# Fitting a nanobody around a phenylalanine on an ABM domain

A phenylalanine sits on a helix of our target, a bacterial ABM domain-containing protein, offering its aromatic ring to a binder. Nearby lie methionines, a glutamine and a strand of alternating greasy and polar residues. Our binder is a 125-residue nanobody. Every structure and verdict here comes from computation, and no affinity has been measured.

Target sequence: MIIVLATVESTTEDINNLHQAIVDMQTATIETEPGNISYTFTTEIANPSTMHIVEKWQSMDALKEHFTTPHMAAFQKAMAGYPPKSMDVKLYEVAQELPFPEM

Starting nanobody: QVQLVESGGGVVQTGDSLMLSCTVSGHTSDINVMGWFRQTPRKQREFVAAIEWKGGSTIYGNSVKGRFTVSRDNAKNMVYLRMNSLKPEDTAVYFCAVSNRLLWLGKLDFLYPYWGQGTQVTVSS

This is the structural model for those sequences.
């Protein structure tokens, strides 16, 4: 299982202008990519110009296929009109899911 | 369909500066991002820097930020990496690569379909 954590610094105006493109990207990823486990765009409650994107994928191959999809191409085009101030993307391969500790 | 040739590598001393060049030829109309990566024998490939072809925006790897500068010349189809304050840990084979992706994906080496052959940089103590 692969986890992707992205932190995006933008503006509330640009996020608002990208709203439909974000919804379309999220919907298409979840509905059409069998290798996707979850795919979520969020904003920080205290700082709504900062987005956190949390993704879970069955494999690295599933993540690589994600970058070949028509909805990724459409999202990339929309993002070019409203570039973020910065973006950090980290990939993690999950060794195991730990049980919740007993108290 | 796209070909990349790096040049400007060599042997330098700690603290020296060096400029690498990458010439891009072939079908360049779809290029959005040009990136620099480096490889040592014992480590995985490391992201160095990337530049957006049209807008000129840049990103840097943490280990080189403040010391290295990426630039481009669209008229000559060239990208440059100016390396200042070189350290022995900067010793590596440096590769240029190009992608049709956005700059914020420029750190992800698997998204680059076209790579140069590499140029050796060696920094002596």
């Amino acid at each position: 299982m692969i986890i992707v954590l992205a932190t995006v610094e933008s503006t509330t105006e640009d996020i608002n202008n990208l709203h439909q493109a974000i919804v379309d990207m999220q919907t298409a990823t979840i509905e059409t990519e069998p290798g996707n486990i979850s795919y979520t765009f969020t904003t920080e409650i205290a700082n709504p110009s900062t987005m956190h994107i949390v993704e879970k994928w069955q494999s690295m191959d599933a993540l690589k296929e994600h970058f070949t999809t028509p909805h990724m191409a459409a999202f990339q085009k929309a993002m070019a009109g409203y570039p973020p101030k910065s973006m950090d993307v980290k990939l993690y391969e999950v060794a195991q899911e730990l049980p919740f500790p007993e108290m | 369909q796209v070909q990349l040739v790096e040049s400007g590598g060599g042997v330098v001393q700690t603290g020296d500066s060096l400029m690498l060049s990458c010439t891009v030829s072939g079908h360049t109309s779809d290029i959005n991002v040009m990136g620099w990566f480096r490889q040592t024998p014992r480590k995985q490939r490391e992201f160095v820097a990337a530049i957006e072809w049209k807008g000129g925006s840049t990103i840097y790897g943490n280990s080189v930020k403040g010391r290295f500068t990426v630039s481009r010349d669209n008229a000559k189809n060239m990208v440059y990496l100016r390396m200042n304050s070189l350290k022995p840990e900067d010793t590596a084979v440096y590769f240029c690569a190009v992608s049709n992706r956005l700059l914020w994906l420029g750190k992800l080496d698997f998204l680059y379909p076209y790579w140069g052959q590499g140029t050796q940089v060696t920094v002596s103590s």

Numbering runs sequentially along each chain, without an antibody scheme. The phenylalanine is the target's F67. At the start, the nanobody's CDR3 loop surrounds it with R101, L105, F110 and L111, while L102 and W104 reach the target's M79.

In each round, a script makes swaps in the parent sequence, the best design so far. Swapped residues always belong to the nanobody and lie in CDR3 unless noted. The residues they contact belong to the target.

## Round 1: R101->L/L102->N

What if a polar and a greasy position trade character? R101 lies against F67 and hydrogen-bonds to its backbone, while L102 touches Q76, M79 and A80.

Result: Predicted binding is essentially unchanged, and the parent sequence stays. L101 keeps the F67 contact without the bond. N102 hydrogen-bonds to Q76's side chain and backbone but leaves M79 and A80. The gains and losses may cancel.

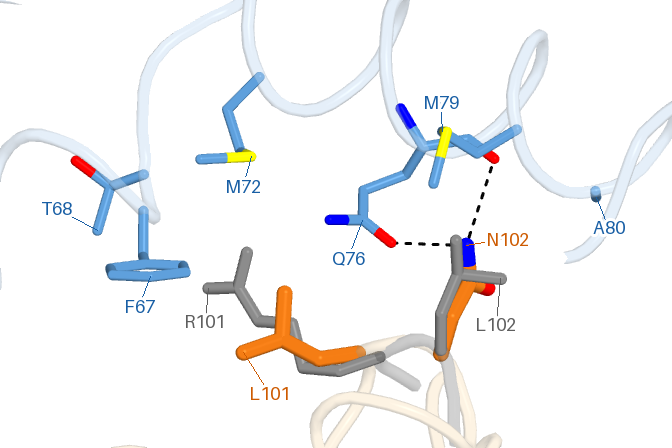
R101->L/L102->N near the target's F67, Q76 and M79, with old side chains gray, new ones orange and target residues blue. Only one of the repeated predictions is pictured each time, with dashes for its possible hydrogen bonds; the text goes by what most predictions agree on, which may be fewer bonds.

## Round 2: R101->H/L105->F

How do two rings fare beside F67? Both outgoing residues touch it, and R101 also bonds to its backbone.

Result: Predicted binding is improved, and both swaps carry forward. H101 rests on F67 and hydrogen-bonds to Q76, while F105 touches both. Elsewhere, L102's backbone bonds to Q76, W104 reaches P84 and F110 reaches M60. Histidine's combination of ring and polar nitrogens plausibly suits this spot, though neither swap is tested alone.

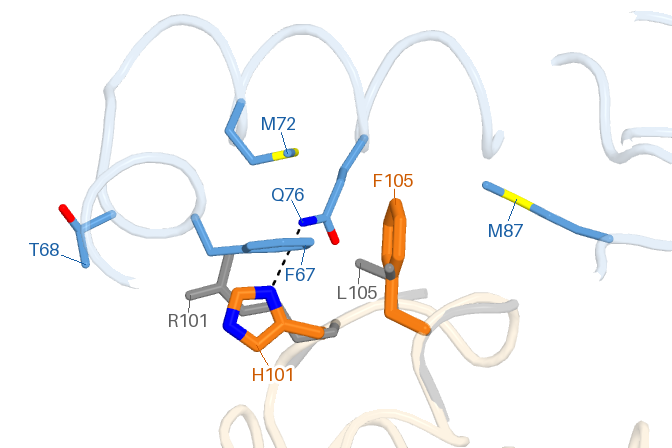
R101->H/L105->F beside the target's F67 and Q76.

## Round 3: L102->M/F105->L

What do a flexible methionine and a smaller leucine do here? L102 touches Q76 and M79 and bonds to Q76 through its backbone. F105 spans F67 and Q76.

Result: The variant ranks lower and is dropped. M102 adds A80 but loses the backbone bond, and L105 keeps only F67. A looser hold on Q76 may outweigh new contacts from L108 to V89 and F110 to L91.

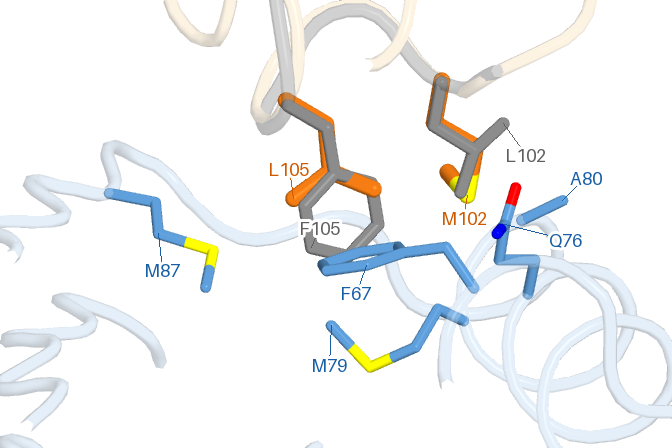
L102->M/F105->L with the target's F67, Q76, M79 and A80.

## Round 4: L102->M/L108->F

What if methionine comes with a ring at 108? L102 sits on Q76 and M79, and L108 touches F67 and L91.

Result: This pair is predicted to boost binding and joins the parent sequence. M102 keeps leucine's contacts, backbone bond included. F108 lies on V89 and L91 in the strand. F105 also reaches V89, K107 bonds to V89's backbone, and F110 trades L63 for L91. Closer engagement of the strand is a likely explanation.

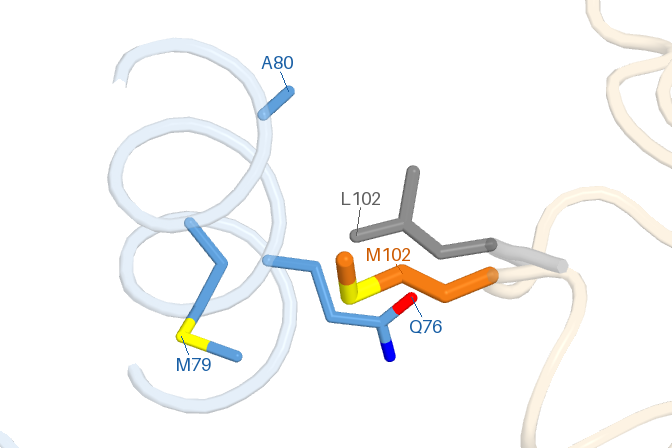
L102->M near the target's Q76, M79 and A80.

## Round 5: S57->R/N100->P/F105->L

What happens when CDR2 changes along with CDR3? S57, in CDR2, has no lasting contact, and N100 only grazes Q76. F105 now touches F67, Q76, M87 and V89.

Result: The design is superior by the score, so all three swaps are kept. R57 hydrogen-bonds to the backbone of P84, and M102 gains M87. P100 still only grazes Q76 but may stiffen the loop. L105 holds F67 and V89. Since F105->L also appears in the lower-ranked round 3, its effect may depend on its surroundings, or its partners may supply the gain.

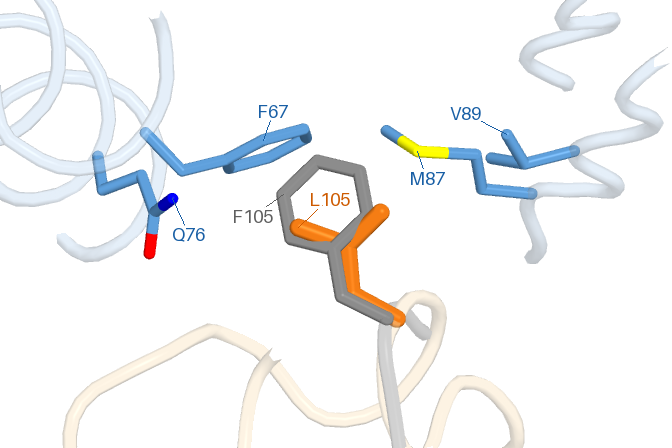
F105->L among the target's F67, Q76, M87 and V89.

## Round 6: M34->L/G106->A/F110->W

Does a larger ring at 110 matter? F110 touches M60, K64, F67 and L91. Neither M34, in CDR1, nor G106 makes steady contact.

Result: The swaps are predicted to be neutral and are not kept. W110 gains L63 and loses L91, apparently an even trade. L34 and A106 stay off the target.

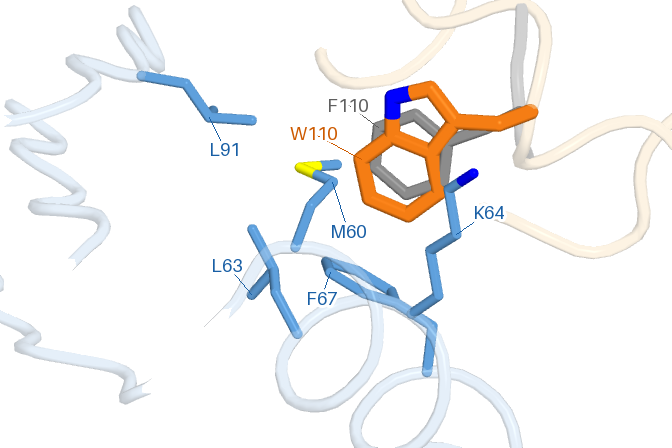
F110->W with the target's M60, L63, K64, F67 and L91.

## Round 7: K54->R/L103->I/F110->W

How does tryptophan fare with other partners? K54, in CDR2, and L103 have no steady contacts, while F110 lies across M60, K64, F67 and L91.

Result: The ranking hardly moves, and the parent sequence stands. R54 and I103 find no contacts. W110 adds L63 while retaining L91, so touching more residues need not raise the rank.

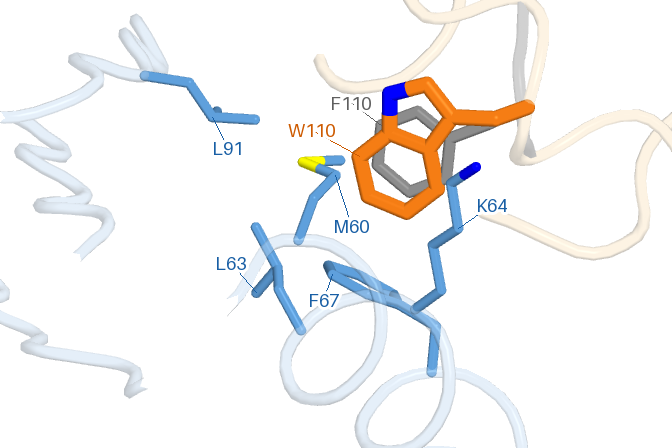
F110->W near the target's L63, F67 and L91.

## Round 8: M102->Q/K107->N

What do neutral amides do at these positions? M102 touches Q76, M79 and M87. K107 forms a salt bridge with D88 and bonds to V89's backbone, though it sits near the like-charged K90.

Result: Predicted binding is sharply reduced, and the pair is rejected. Q102 holds Q76 but leaves both methionines, and N107 loses steady contact altogether. W104 also leaves S86, and L105 leaves V89. The loop seems to lose its grip on the strand, though either swap could be responsible.

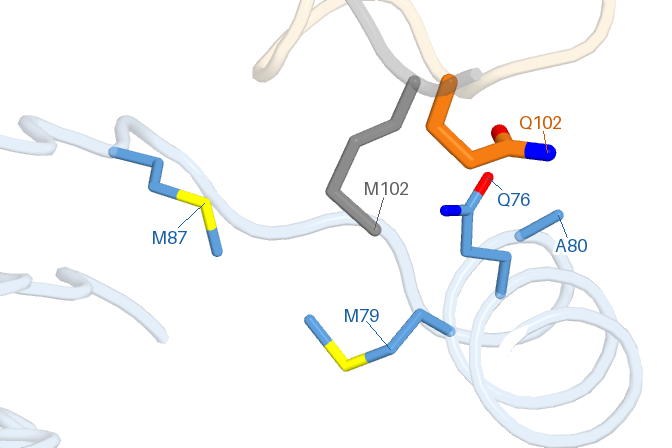
M102->Q beside the target's Q76, M79 and M87.

## Round 9: H101->Y/F110->P/L111->I

What follows from reshaping three neighbors of F67? H101, F110 and L111 all touch it. H101 also bonds to Q76, and F110 reaches M60, K64 and L91.

Result: The variant ranks far lower and is discarded. No reliable binding arrangement emerges, so contacts cannot explain the drop. Proline, which removes a broad ring and constrains the backbone, is one suspect.

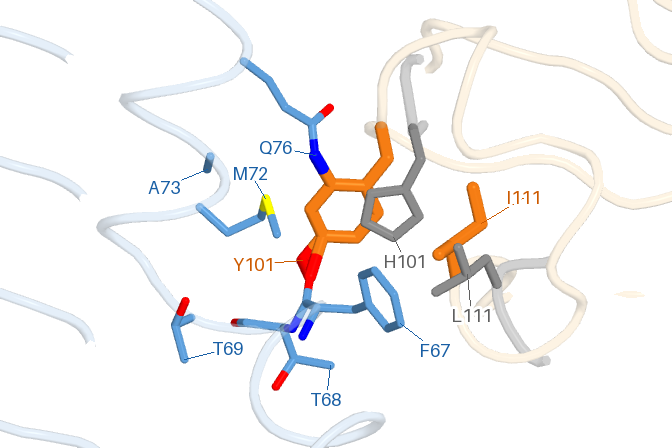
H101->Y and L111->I near the target's F67 and Q76.

## Round 10: L103->I/F110->W

What does this pair do with K54 left alone? L103 has no steady partner, and F110 contacts M60, K64, F67 and L91.

Result: Predicted binding stays about level, so neither swap is adopted. W110 again adds L63 and I103 stays clear, suggesting that R54 masked nothing in round 7.

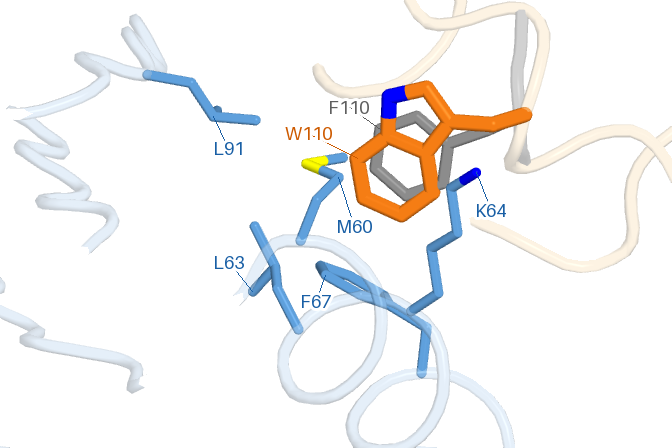
F110->W with the target's M60, L63 and L91.

## Round 11: H101->R/L105->V

How does the original arginine behave alongside a shorter residue at 105? H101 touches F67 and bonds to Q76, while L105 bridges F67 and V89.

Result: The pair is predicted to be strongly deleterious and is set aside. R101 bonds to F67's backbone instead of Q76, and V105 no longer reaches V89. M102 loses M87 and its backbone bond to Q76, though P100's backbone gains one. Valine may be too short to link helix and strand, but arginine could share the blame.

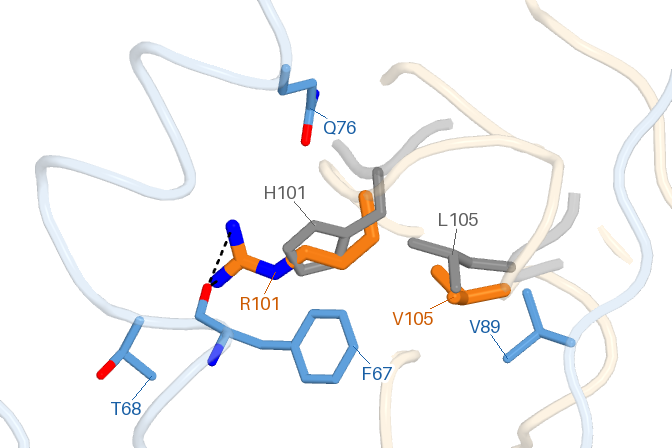
H101->R/L105->V with the target's F67, Q76 and V89.

## Round 12: M34->L/F110->W

What do these two do with G106 left in place? M34 is off the interface, and F110 meets M60, K64, F67 and L91.

Result: The design ranks about even with the parent sequence, which is retained. W110 keeps those partners and adds L63, while L34 touches none. Either ring seems to fit.

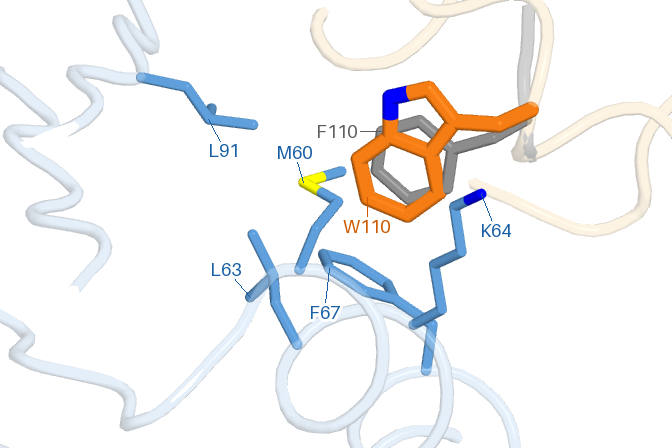
F110->W beside the target's L63, K64 and F67.

## Round 13: F108->L/L111->F

What if a phenylalanine and a leucine change places? F108 covers V89 and L91, and L111 touches F67.

Result: The exchange is predicted to diminish binding greatly and is dropped. The model finds no dependable placement, leaving the cause uncertain. Leucine at 108 gives an interface in earlier designs, so crowding by F111 is a possibility.

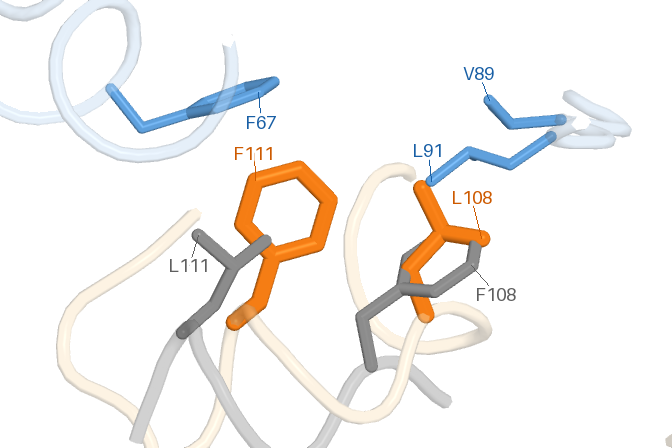
F108->L/L111->F near the target's F67, V89 and L91.

## Round 14: P100->K/H101->N/M102->I

How do three consecutive swaps facing Q76 play out? P100 grazes it, H101 bonds to it while touching F67, and M102 contacts it along with M79 and M87.

Result: The variant is inferior by the score and goes no further. K100 and I102 preserve their predecessors' contacts. N101 keeps the Q76 bond but loses packing on F67 and Q76. That loss, or a floppier loop without proline, could explain the decline.

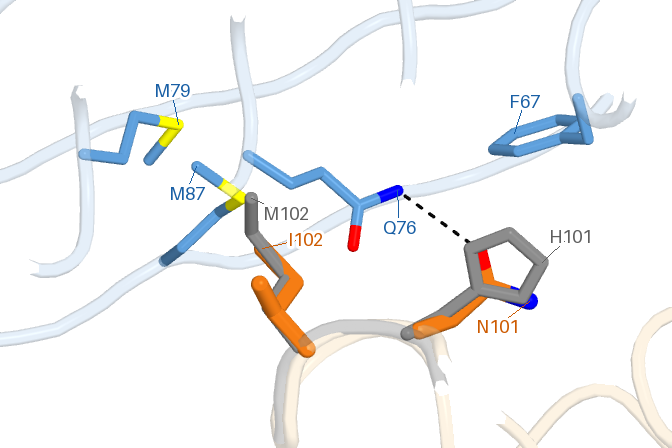
H101->N and M102->I with the target's F67, Q76, M79 and M87.

## Round 15: K54->R/F110->W

What does this pair do with L103 untouched? K54 lacks a steady contact, while F110 rests on M60, K64, F67 and L91.

Result: Predicted binding is effectively the same, and the parent sequence remains. R54 stays unengaged, and W110 trades L91 for L63, again to no apparent advantage.

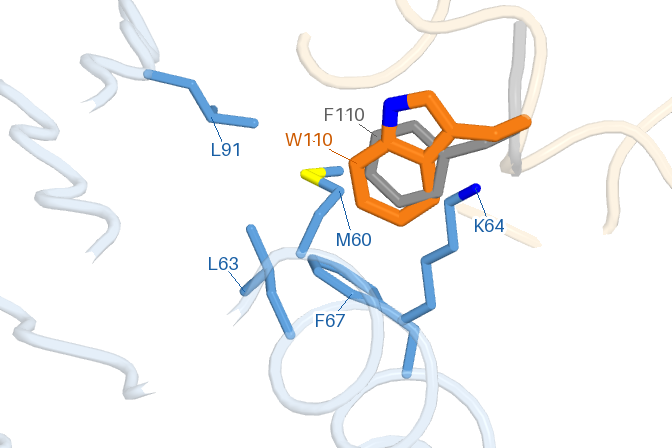
F110->W among the target's M60, L63, F67 and L91.

## Round 16: R57->K/L111->M

Are chemically similar residues interchangeable here? R57 bonds to P84's backbone, and L111 touches F67.

Result: Predicted binding is reduced, so both swaps are declined. K57 only brushes P84, perhaps lacking arginine's reach and spread of hydrogen-bond donors. M111 keeps F67, but F110 loses it, so either change may contribute.

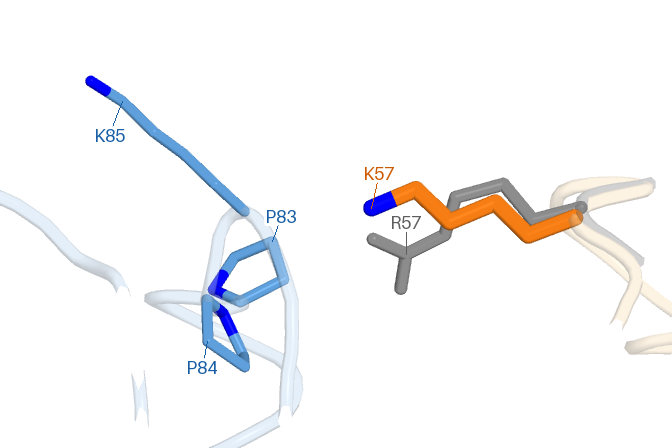
R57->K beside the target's P83, P84 and K85.

## Round 17: L105->Q/K107->R

What about a polar residue at 105 and a different positive charge at 107? L105 touches F67 and V89, while K107 pairs with D88 and bonds to V89's backbone.

Result: The design ranks much lower and is not kept. There is no trustworthy complex to interpret. An amide between two greasy residues may be costly, but arginine's effect cannot be separated out.

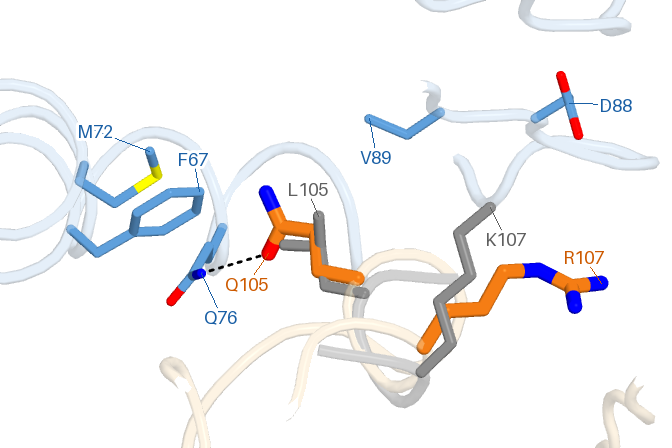
L105->Q/K107->R near the target's F67, D88 and V89.

## The overall best design

The round 5 design ranks far above the start and has a confidently predicted interface. It carries S57->R/N100->P/R101->H/L102->M/L108->F, with position 105 back at leucine.

Final nanobody: QVQLVESGGGVVQTGDSLMLSCTVSGHTSDINVMGWFRQTPRKQREFVAAIEWKGGRTIYGNSVKGRFTVSRDNAKNMVYLRMNSLKPEDTAVYFCAVSPHMLWLGKFDFLYPYWGQGTQVTVSS

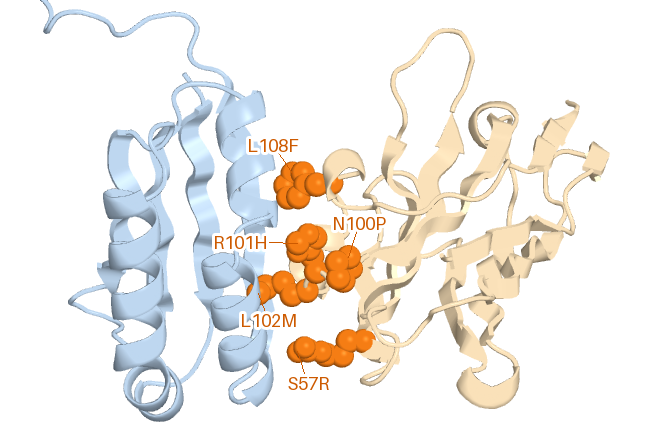
The final complex, with the target pale blue, the nanobody pale orange and side chains that differ from the start as orange spheres.

## What this target wants

The predictions favor a CDR3 that surrounds the target's F67 while holding the neighboring strand. On the helical side, that means a ring able to hydrogen-bond to Q76 at 101 (histidine), a greasy chain reaching M79 and M87 at 102, phenylalanine or tryptophan at 110, and leucine at 111. Leucine or phenylalanine at 105 bridges F67 and V89.

Along the strand, the favored design puts W104 on S86 and M87, K107 by D88 and V89's backbone, and F108 over V89 and L91. From CDR2, R57 bonds to the backbone of P84.

Because the swaps come in groups, the warnings are tentative. The predictions disfavor combinations with a short or polar residue at 105, amides at both 102 and 107, proline at 110, replacements for L111, or lysine at 57. The conservative swaps tried at 34, 54, 103 and 106, which make no steady contact, bring no predicted benefit.